A glutamate on an exposed helix sits at the middle of this site on bacterial phosphoribosyl-AMP cyclohydrolase, with an aspartate, an arginine and several alanines around it. The binder is a 117-residue nanobody, numbered sequentially along its chain rather than by an antibody scheme. All structures are model-generated, and the binding effects are predicted from them, not measured.

Target sequence: MDEQRDTTDRFLPRFDAAGLVTAIVVDADTQALLMVAHMNADAIEATRATGQAHFWSRSRSALWRKGETSGNGLTLVEMRVDCDQDALLLRVKPAGPACHTGRRSCFYRRVEADGGLTFLADDAQG

Starting nanobody: QVQLQESGGGLVQPGGSLRLSCAASGFTDDGYYFRWYRQAPGEEREFVAFISSSGNITNYADSVKGRFTISRDNGKNTLYLQMNSLKPEDTAVYFCVAANLSLPPSWGQGTQVTVSS

This is the structural model for those sequences.
Amino acid sequence: MDEQRDTTDRFLPRFDAAGLVTAIVVDADTQALLMVAHMNADAIEATRATGQAHFWSRSRSALWRKGETSGNGLTLVEMRVDCDQDALLLRVKPAGPACHTGRRSCFYRRVEADGGLTFLADDAQG
Amino acid sequence: QVQLQESGGGLVQPGGSLRLSCAASGFTDDGYYFRWYRQAPGEEREFVAFISSSGNITNYADSVKGRFTISRDNGKNTLYLQMNSLKPEDTAVYFCVAANLSLPPSWGQGTQVTVSS
Repeated sequence: MDEQRDTTDRFLPRFDAAGLVTAIVVDADTQALLMVAHMNADAIEATRATGQAHFWSRSRSALWRKGETSGNGLTLVEMRVDCDQDALLLRVKPAGPACHTGRRSCFYRRVEADGGLTFLADDAQG
Repeated sequence: QVQLQESGGGLVQPGGSLRLSCAASGFTDDGYYFRWYRQAPGEEREFVAFISSSGNITNYADSVKGRFTISRDNGKNTLYLQMNSLKPEDTAVYFCVAANLSLPPSWGQGTQVTVSS
């Protein structure tokens, strides 16, 4: 019998059929949404043990540490879990751009009513 | 109640090697992952190495990368730290730490490593 995940004070992540939870990543200082990724148990363990965000890449079927090659790592400030414990909120200090495109956030395009995309300024000055 | 006991510390000359062991017992759950930490006199505890519960993922502090290797023996519930090319700055008390996602970590009492000429 599963414990009631929304009432317990224990961290009991609820992994999906692929062994993953959703990870939502925000800048701890600005609250800007930076990216969404996935974590398996190994990624959560590594993130908590090192203080550096680790994720599971669905496309590569591999664990990766954000910024391992670029130096644009994400230092964990706080990890929160949602009510039924199937998603995590990672509040981080980014060392540089969080997106591989060089942008601060991976959410740099707005979906328009006509189905097109509009590129947004990445915290641009006027 | 998880109990951890480190061993294998000692005095060694610069450039030498030591292998630390951590015997673990008292596991009531699955999914334990392990770390080594160290603490020099007057300093805060410093992360050294990590191994995931699956054994598939390891991480190291930059100061020891390439010189230290963490491993575990599934059959003996024993964690190891192989330390090669030791330097005087590696002198510290070394602690093994066991944790799982749901429970607070358990710490061993530590073993002294001294690297001096």

Each trial modifies the best design so far, called the parent sequence.

Trial 1 changes binder tyrosine 33 to asparagine, arginine 35 to tyrosine, phenylalanine 50 to tyrosine and serine 54 to lysine. The first three cover target Glu45, Ala46 and Ala49 between them, and Ser54 hydrogen bonds to target Asp42. Predicted affinity falls sharply relative to the parent sequence. No reliable binding pose emerges, so the loss cannot be traced to one substitution.

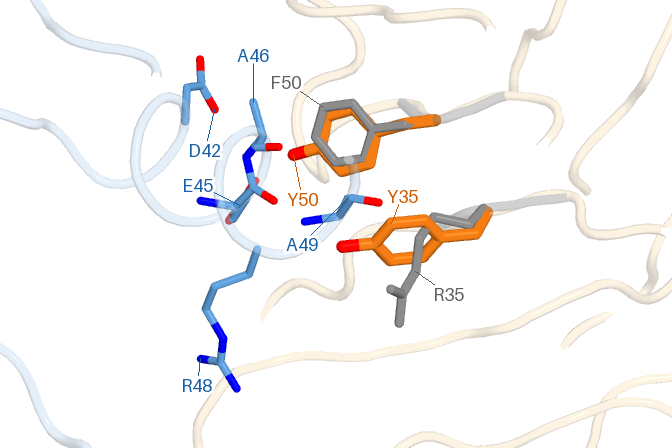
Phenylalanine 50 to tyrosine and arginine 35 to tyrosine on the parent's pose, with old side chains gray, new ones orange, and target Asp42, Glu45, Ala46, Arg48 and Ala49 blue. Dashes in these pictures mark polar contacts in a single prediction; the text goes by what most predictions agree on, which may be fewer bonds.

Trial 2 changes tyrosine 33 to leucine, serine 52 to isoleucine, asparagine 100 to glutamate and leucine 101 to isoleucine. Tyr33 rests on target Glu45, Ser52 hydrogen bonds to target Asp42, and Asn100 has no consistent partner. Leu101 lies against target Phe11, Ile44 and Glu45, with a backbone hydrogen bond to Arg48. The set is predicted to be strongly affinity-reducing. The model cannot place this variant with confidence, which leaves the cause open.

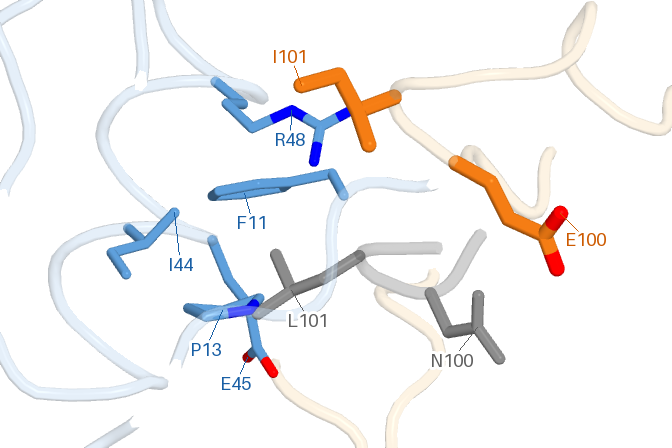
Leucine 101 to isoleucine and asparagine 100 to glutamate on the parent's pose, near target Phe11, Ile44, Glu45 and Arg48.

Trial 3 changes isoleucine 57 to tyrosine in CDR2, where the isoleucine touches target Asp42 and Leu63. The modelled complex is tighter, and the substitution is kept. Tyr57 retains the Leu63 contact and both leans on and hydrogen bonds to target His54, so a ring with a polar tip seems to suit this spot. Other shifts may contribute: binder Tyr33 takes over from Ser52 at target Asp42, and binder Arg35 forms a salt bridge with target Glu45.

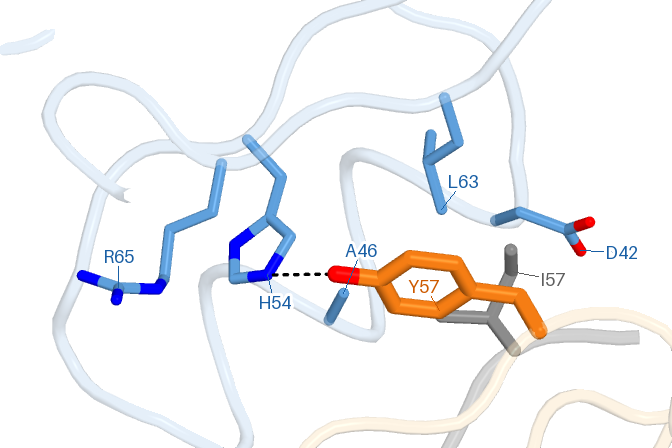
Isoleucine 57 to tyrosine, with target Asp42, His54 and Leu63.

Trial 4 changes serine 52 to aspartate, at a position that now only grazes target Asp42. With it installed, the nanobody is expected to be an inferior binder. Asp52 presses against Asp42, and repulsion between the two carboxylates is the likely cost.

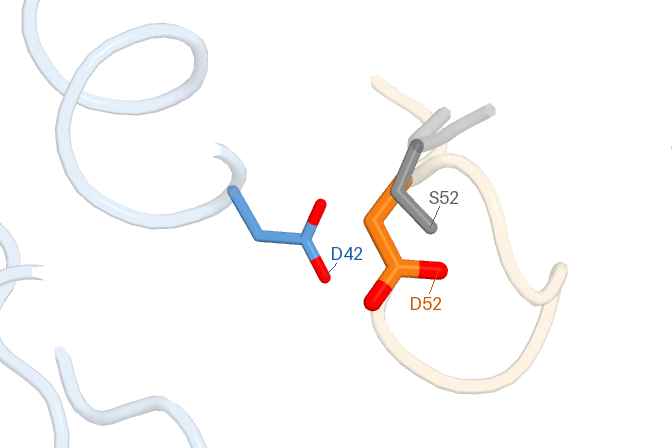
Serine 52 to aspartate, beside target Asp42.

Trial 5 changes tyrosine 57 to methionine, replacing the ring that meets target His54 and Leu63. Predicted affinity stays about level, and the parent sequence keeps Tyr57. Methionine loses the hydrogen bond but touches both residues and also target Ala46, so its flexible reach may compensate.

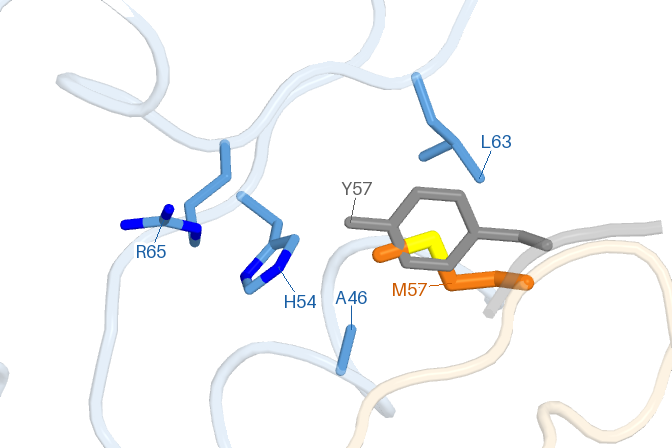
Tyrosine 57 to methionine, with target Ala46, His54 and Leu63.

Trial 6 changes leucine 101 to lysine in CDR3. Here the leucine nestles among target Phe11, Pro13, Phe15, Ile44 and Glu45. This is computed to be a strongly affinity-reducing change. There is no dependable pose to inspect, but burying a charge in a mostly hydrophobic patch is probably expensive.

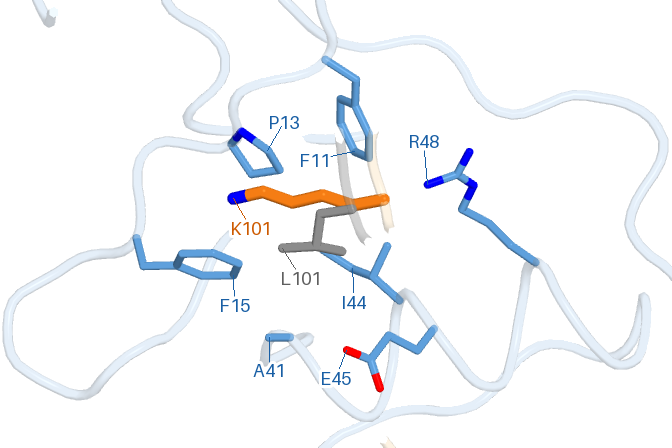
Leucine 101 to lysine, with target Phe11, Pro13, Phe15, Ile44 and Glu45.

Trial 7 changes alanine 99 to serine, where the alanine just brushes target Glu45. The complex is predicted to be tighter, and Ser99 joins the parent sequence. The serine itself makes no consistent target contact. Binder Ser52 and Ser53 regain hydrogen bonds to target Asp42 and Glu45, while binder Tyr33 leaves Asp42 and Arg35 loses its salt bridge. That trade does not clearly explain the gain.

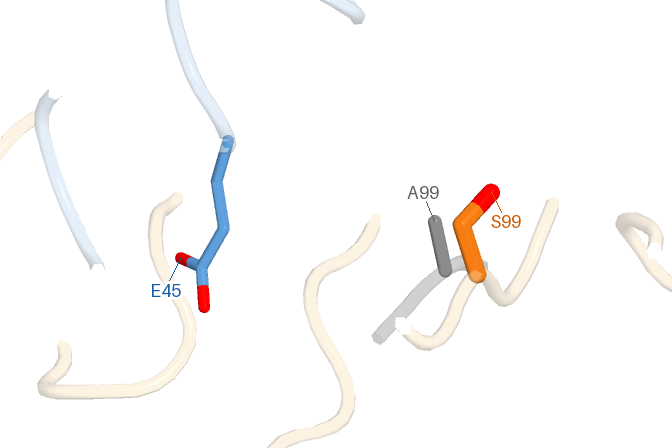
Alanine 99 to serine, near target Glu45.

Trial 8 changes tyrosine 33 to tryptophan in CDR1, enlarging the ring that rests on target Glu45. The variant is expected to bind less well than its parent. Trp33 reaches target Glu45 and Arg48, but binder Leu101 gives up target Ile44 and Glu45 for Pro13. The larger ring may be unseating the leucine in this background.

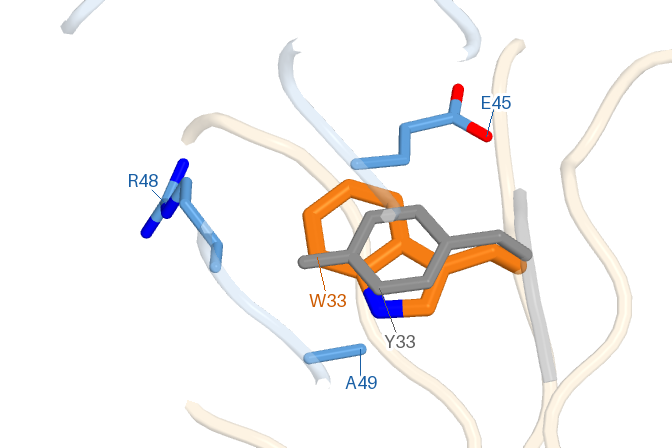
Tyrosine 33 to tryptophan, with target Glu45, Arg48 and Ala49.

Trial 9 changes serine 52 to asparagine, replacing a hydrogen bond partner of target Asp42. Predicted affinity falls steeply. Asn52 only skims target Asp42 and Glu45, and binder Ser54 loses its bond to Asp42 too. The longer side chain apparently disrupts the polar network here.

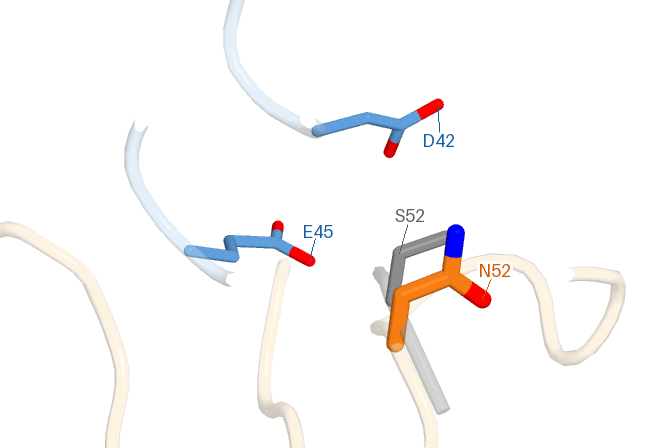
Serine 52 to asparagine, with target Asp42 and Glu45.

Trial 10 changes serine 52 to leucine, at the same contact with target Asp42. The substitution is modelled as affinity-reducing. Leu52 touches target Asp42 and Leu63, but the hydrogen bonds from binder positions 52, 53 and 54 disappear. New bonds from binder Tyr33 to Asp42 seem not to make up for them.

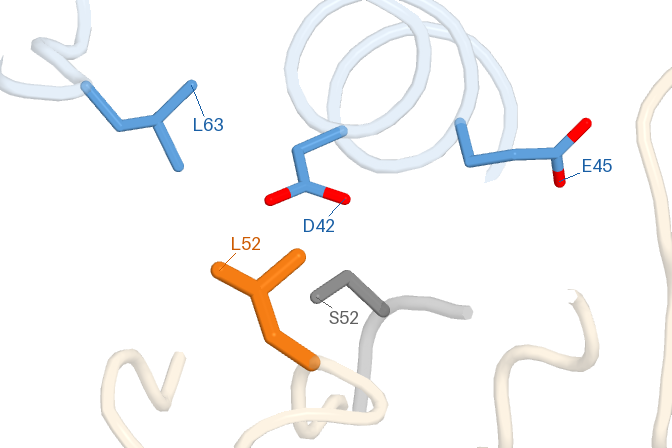
Serine 52 to leucine, with target Asp42, Glu45 and Leu63.

Trial 11 changes aspartate 29 to phenylalanine, tyrosine 33 to tryptophan, serine 52 to asparagine and asparagine 100 to glutamine. Tyr33 sits on target Glu45 and Ser52 bonds to target Asp42, while the other two lack regular partners. The predicted complex is tighter, and all four are carried forward.

Trp33 now lies on target Ala41 and Glu45, and both it and Asn52 hydrogen bond to Asp42. Gln100 grazes target Glu45 and Arg48, and Phe29 makes no lasting contact. Binder Ser53 and Ser54 lose their hydrogen bonds, but Arg35 recovers its salt bridge, and framework Tyr37 and Phe47 engage target Ala49. Trp33 and Asn52 each hurt alone, so the gain probably depends on a joint rearrangement, and no single substitution can be credited.

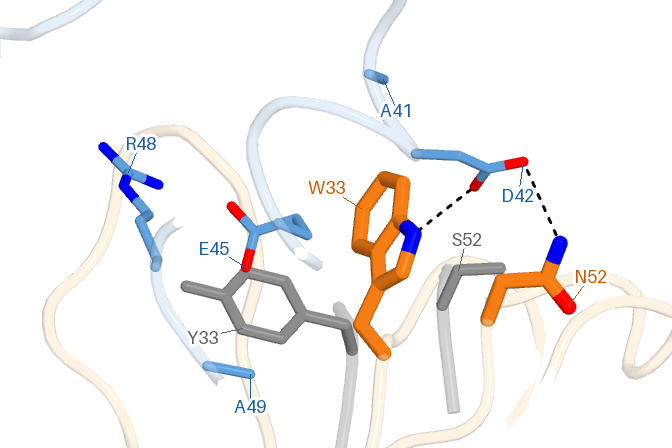
Tyrosine 33 to tryptophan and serine 52 to asparagine, with target Ala41, Asp42, Glu45, Arg48 and Ala49.

Trial 12 changes tryptophan 33 to tyrosine, replacing the indole that contacts target Ala41, Asp42 and Glu45. With this reversion, the nanobody is predicted to be an inferior binder. Tyrosine still bonds to Asp42 and touches Glu45, but it misses Ala41. The preference is the reverse of trial 8, perhaps because the new background lets the broader ring lie along the helix.

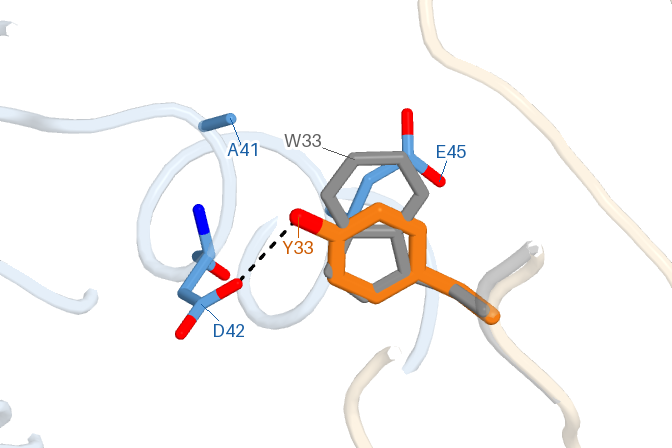
Tryptophan 33 to tyrosine, with target Ala41, Asp42 and Glu45.

Trial 13 changes aspartate 30 to serine, at a CDR1 position with no regular target contact. Computed affinity stays roughly level, and Asp30 remains. The serine finds no partner either, which suggests that this charge matters little.

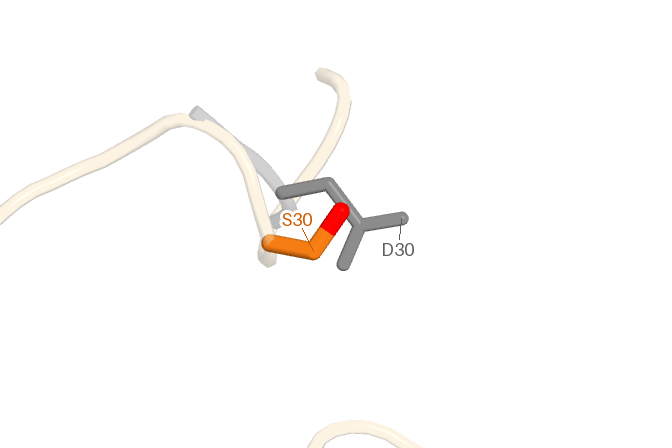
Aspartate 30 to serine, with no target residue close enough to draw.

Trial 14 changes glycine 31 to isoleucine, also at a position without a consistent target partner. The change is predicted to reduce affinity greatly. Ile31 gains no contact, and binder Leu101 loses its touch on target Ala41, which hardly explains so large a drop. The loop may need a backbone shape that glycine allows and a branched residue resists.

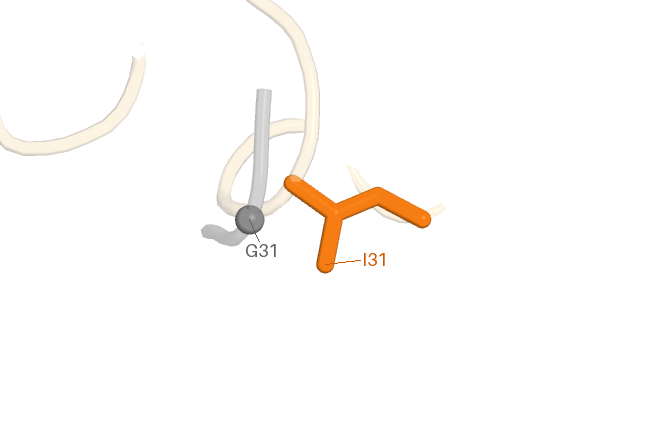
Glycine 31 to isoleucine, with no target residue close enough to draw.

Trial 15 changes tyrosine 57 to leucine, at the contact with target His54 and Leu63. The complex is predicted to be much looser, and no trustworthy pose is found. Losing the hydrogen bond is unlikely to be the whole reason, since methionine is tolerated. Leucine, like the original isoleucine, may be too short and branched to reach His54.

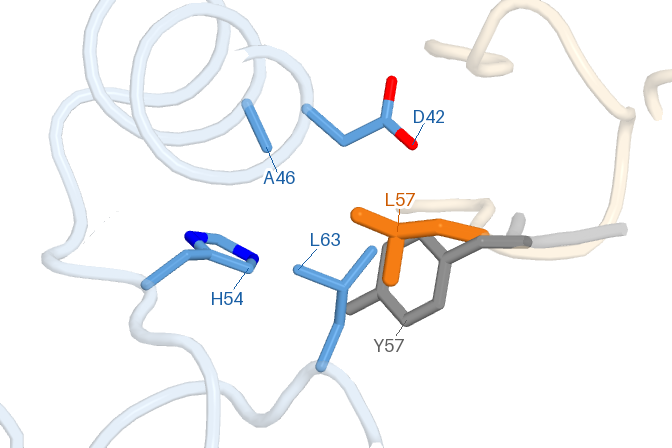
Tyrosine 57 to leucine, with target Asp42, Ala46, His54 and Leu63.

The best design overall comes from trial 11, and differs from the start by Phe29, Trp33, Asn52, Tyr57, Ser99 and Gln100. It is predicted to bind far better than the starting nanobody, with moderate confidence in the modelled interface.

Final nanobody: QVQLQESGGGLVQPGGSLRLSCAASGFTFDGYWFRWYRQAPGEEREFVAFINSSGNYTNYADSVKGRFTISRDNGKNTLYLQMNSLKPEDTAVYFCVASQLSLPPSWGQGTQVTVSS

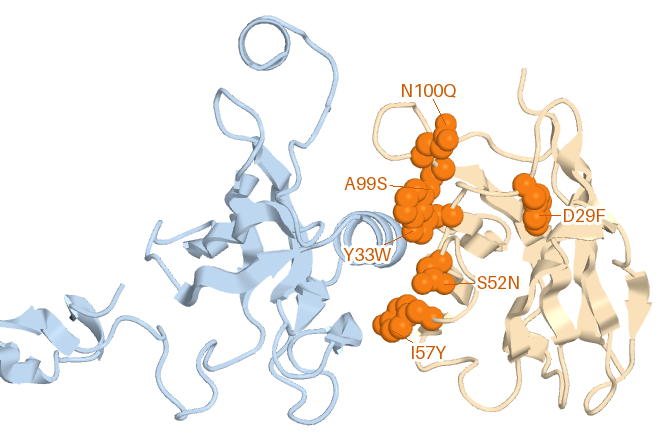
The final complex, with the target pale blue, the binder pale orange and the side chains that differ from the start as orange spheres.

The predictions favor a binder that meets target Asp42 and Glu45 with hydrogen bond donors and a positive charge: Trp33 and Asn52 for the aspartate, and Arg35 and Ser99 for the glutamate in the final model. Trp33 and Asn52 are favored only as part of the set with Phe29 and Gln100. On either side, the predictions favor binder Leu101 in the hydrophobic patch around target Phe15 and Ile44, and a long side chain at binder position 57, tyrosine or methionine, spanning target His54 and Leu63. Binder Phe47 and Phe50 cover the small helix residues around target Ala49. The predictions argue against an acid or a leucine at binder position 52, lysine at 101, branched aliphatic residues at 57, and a bulky replacement such as isoleucine for Gly31.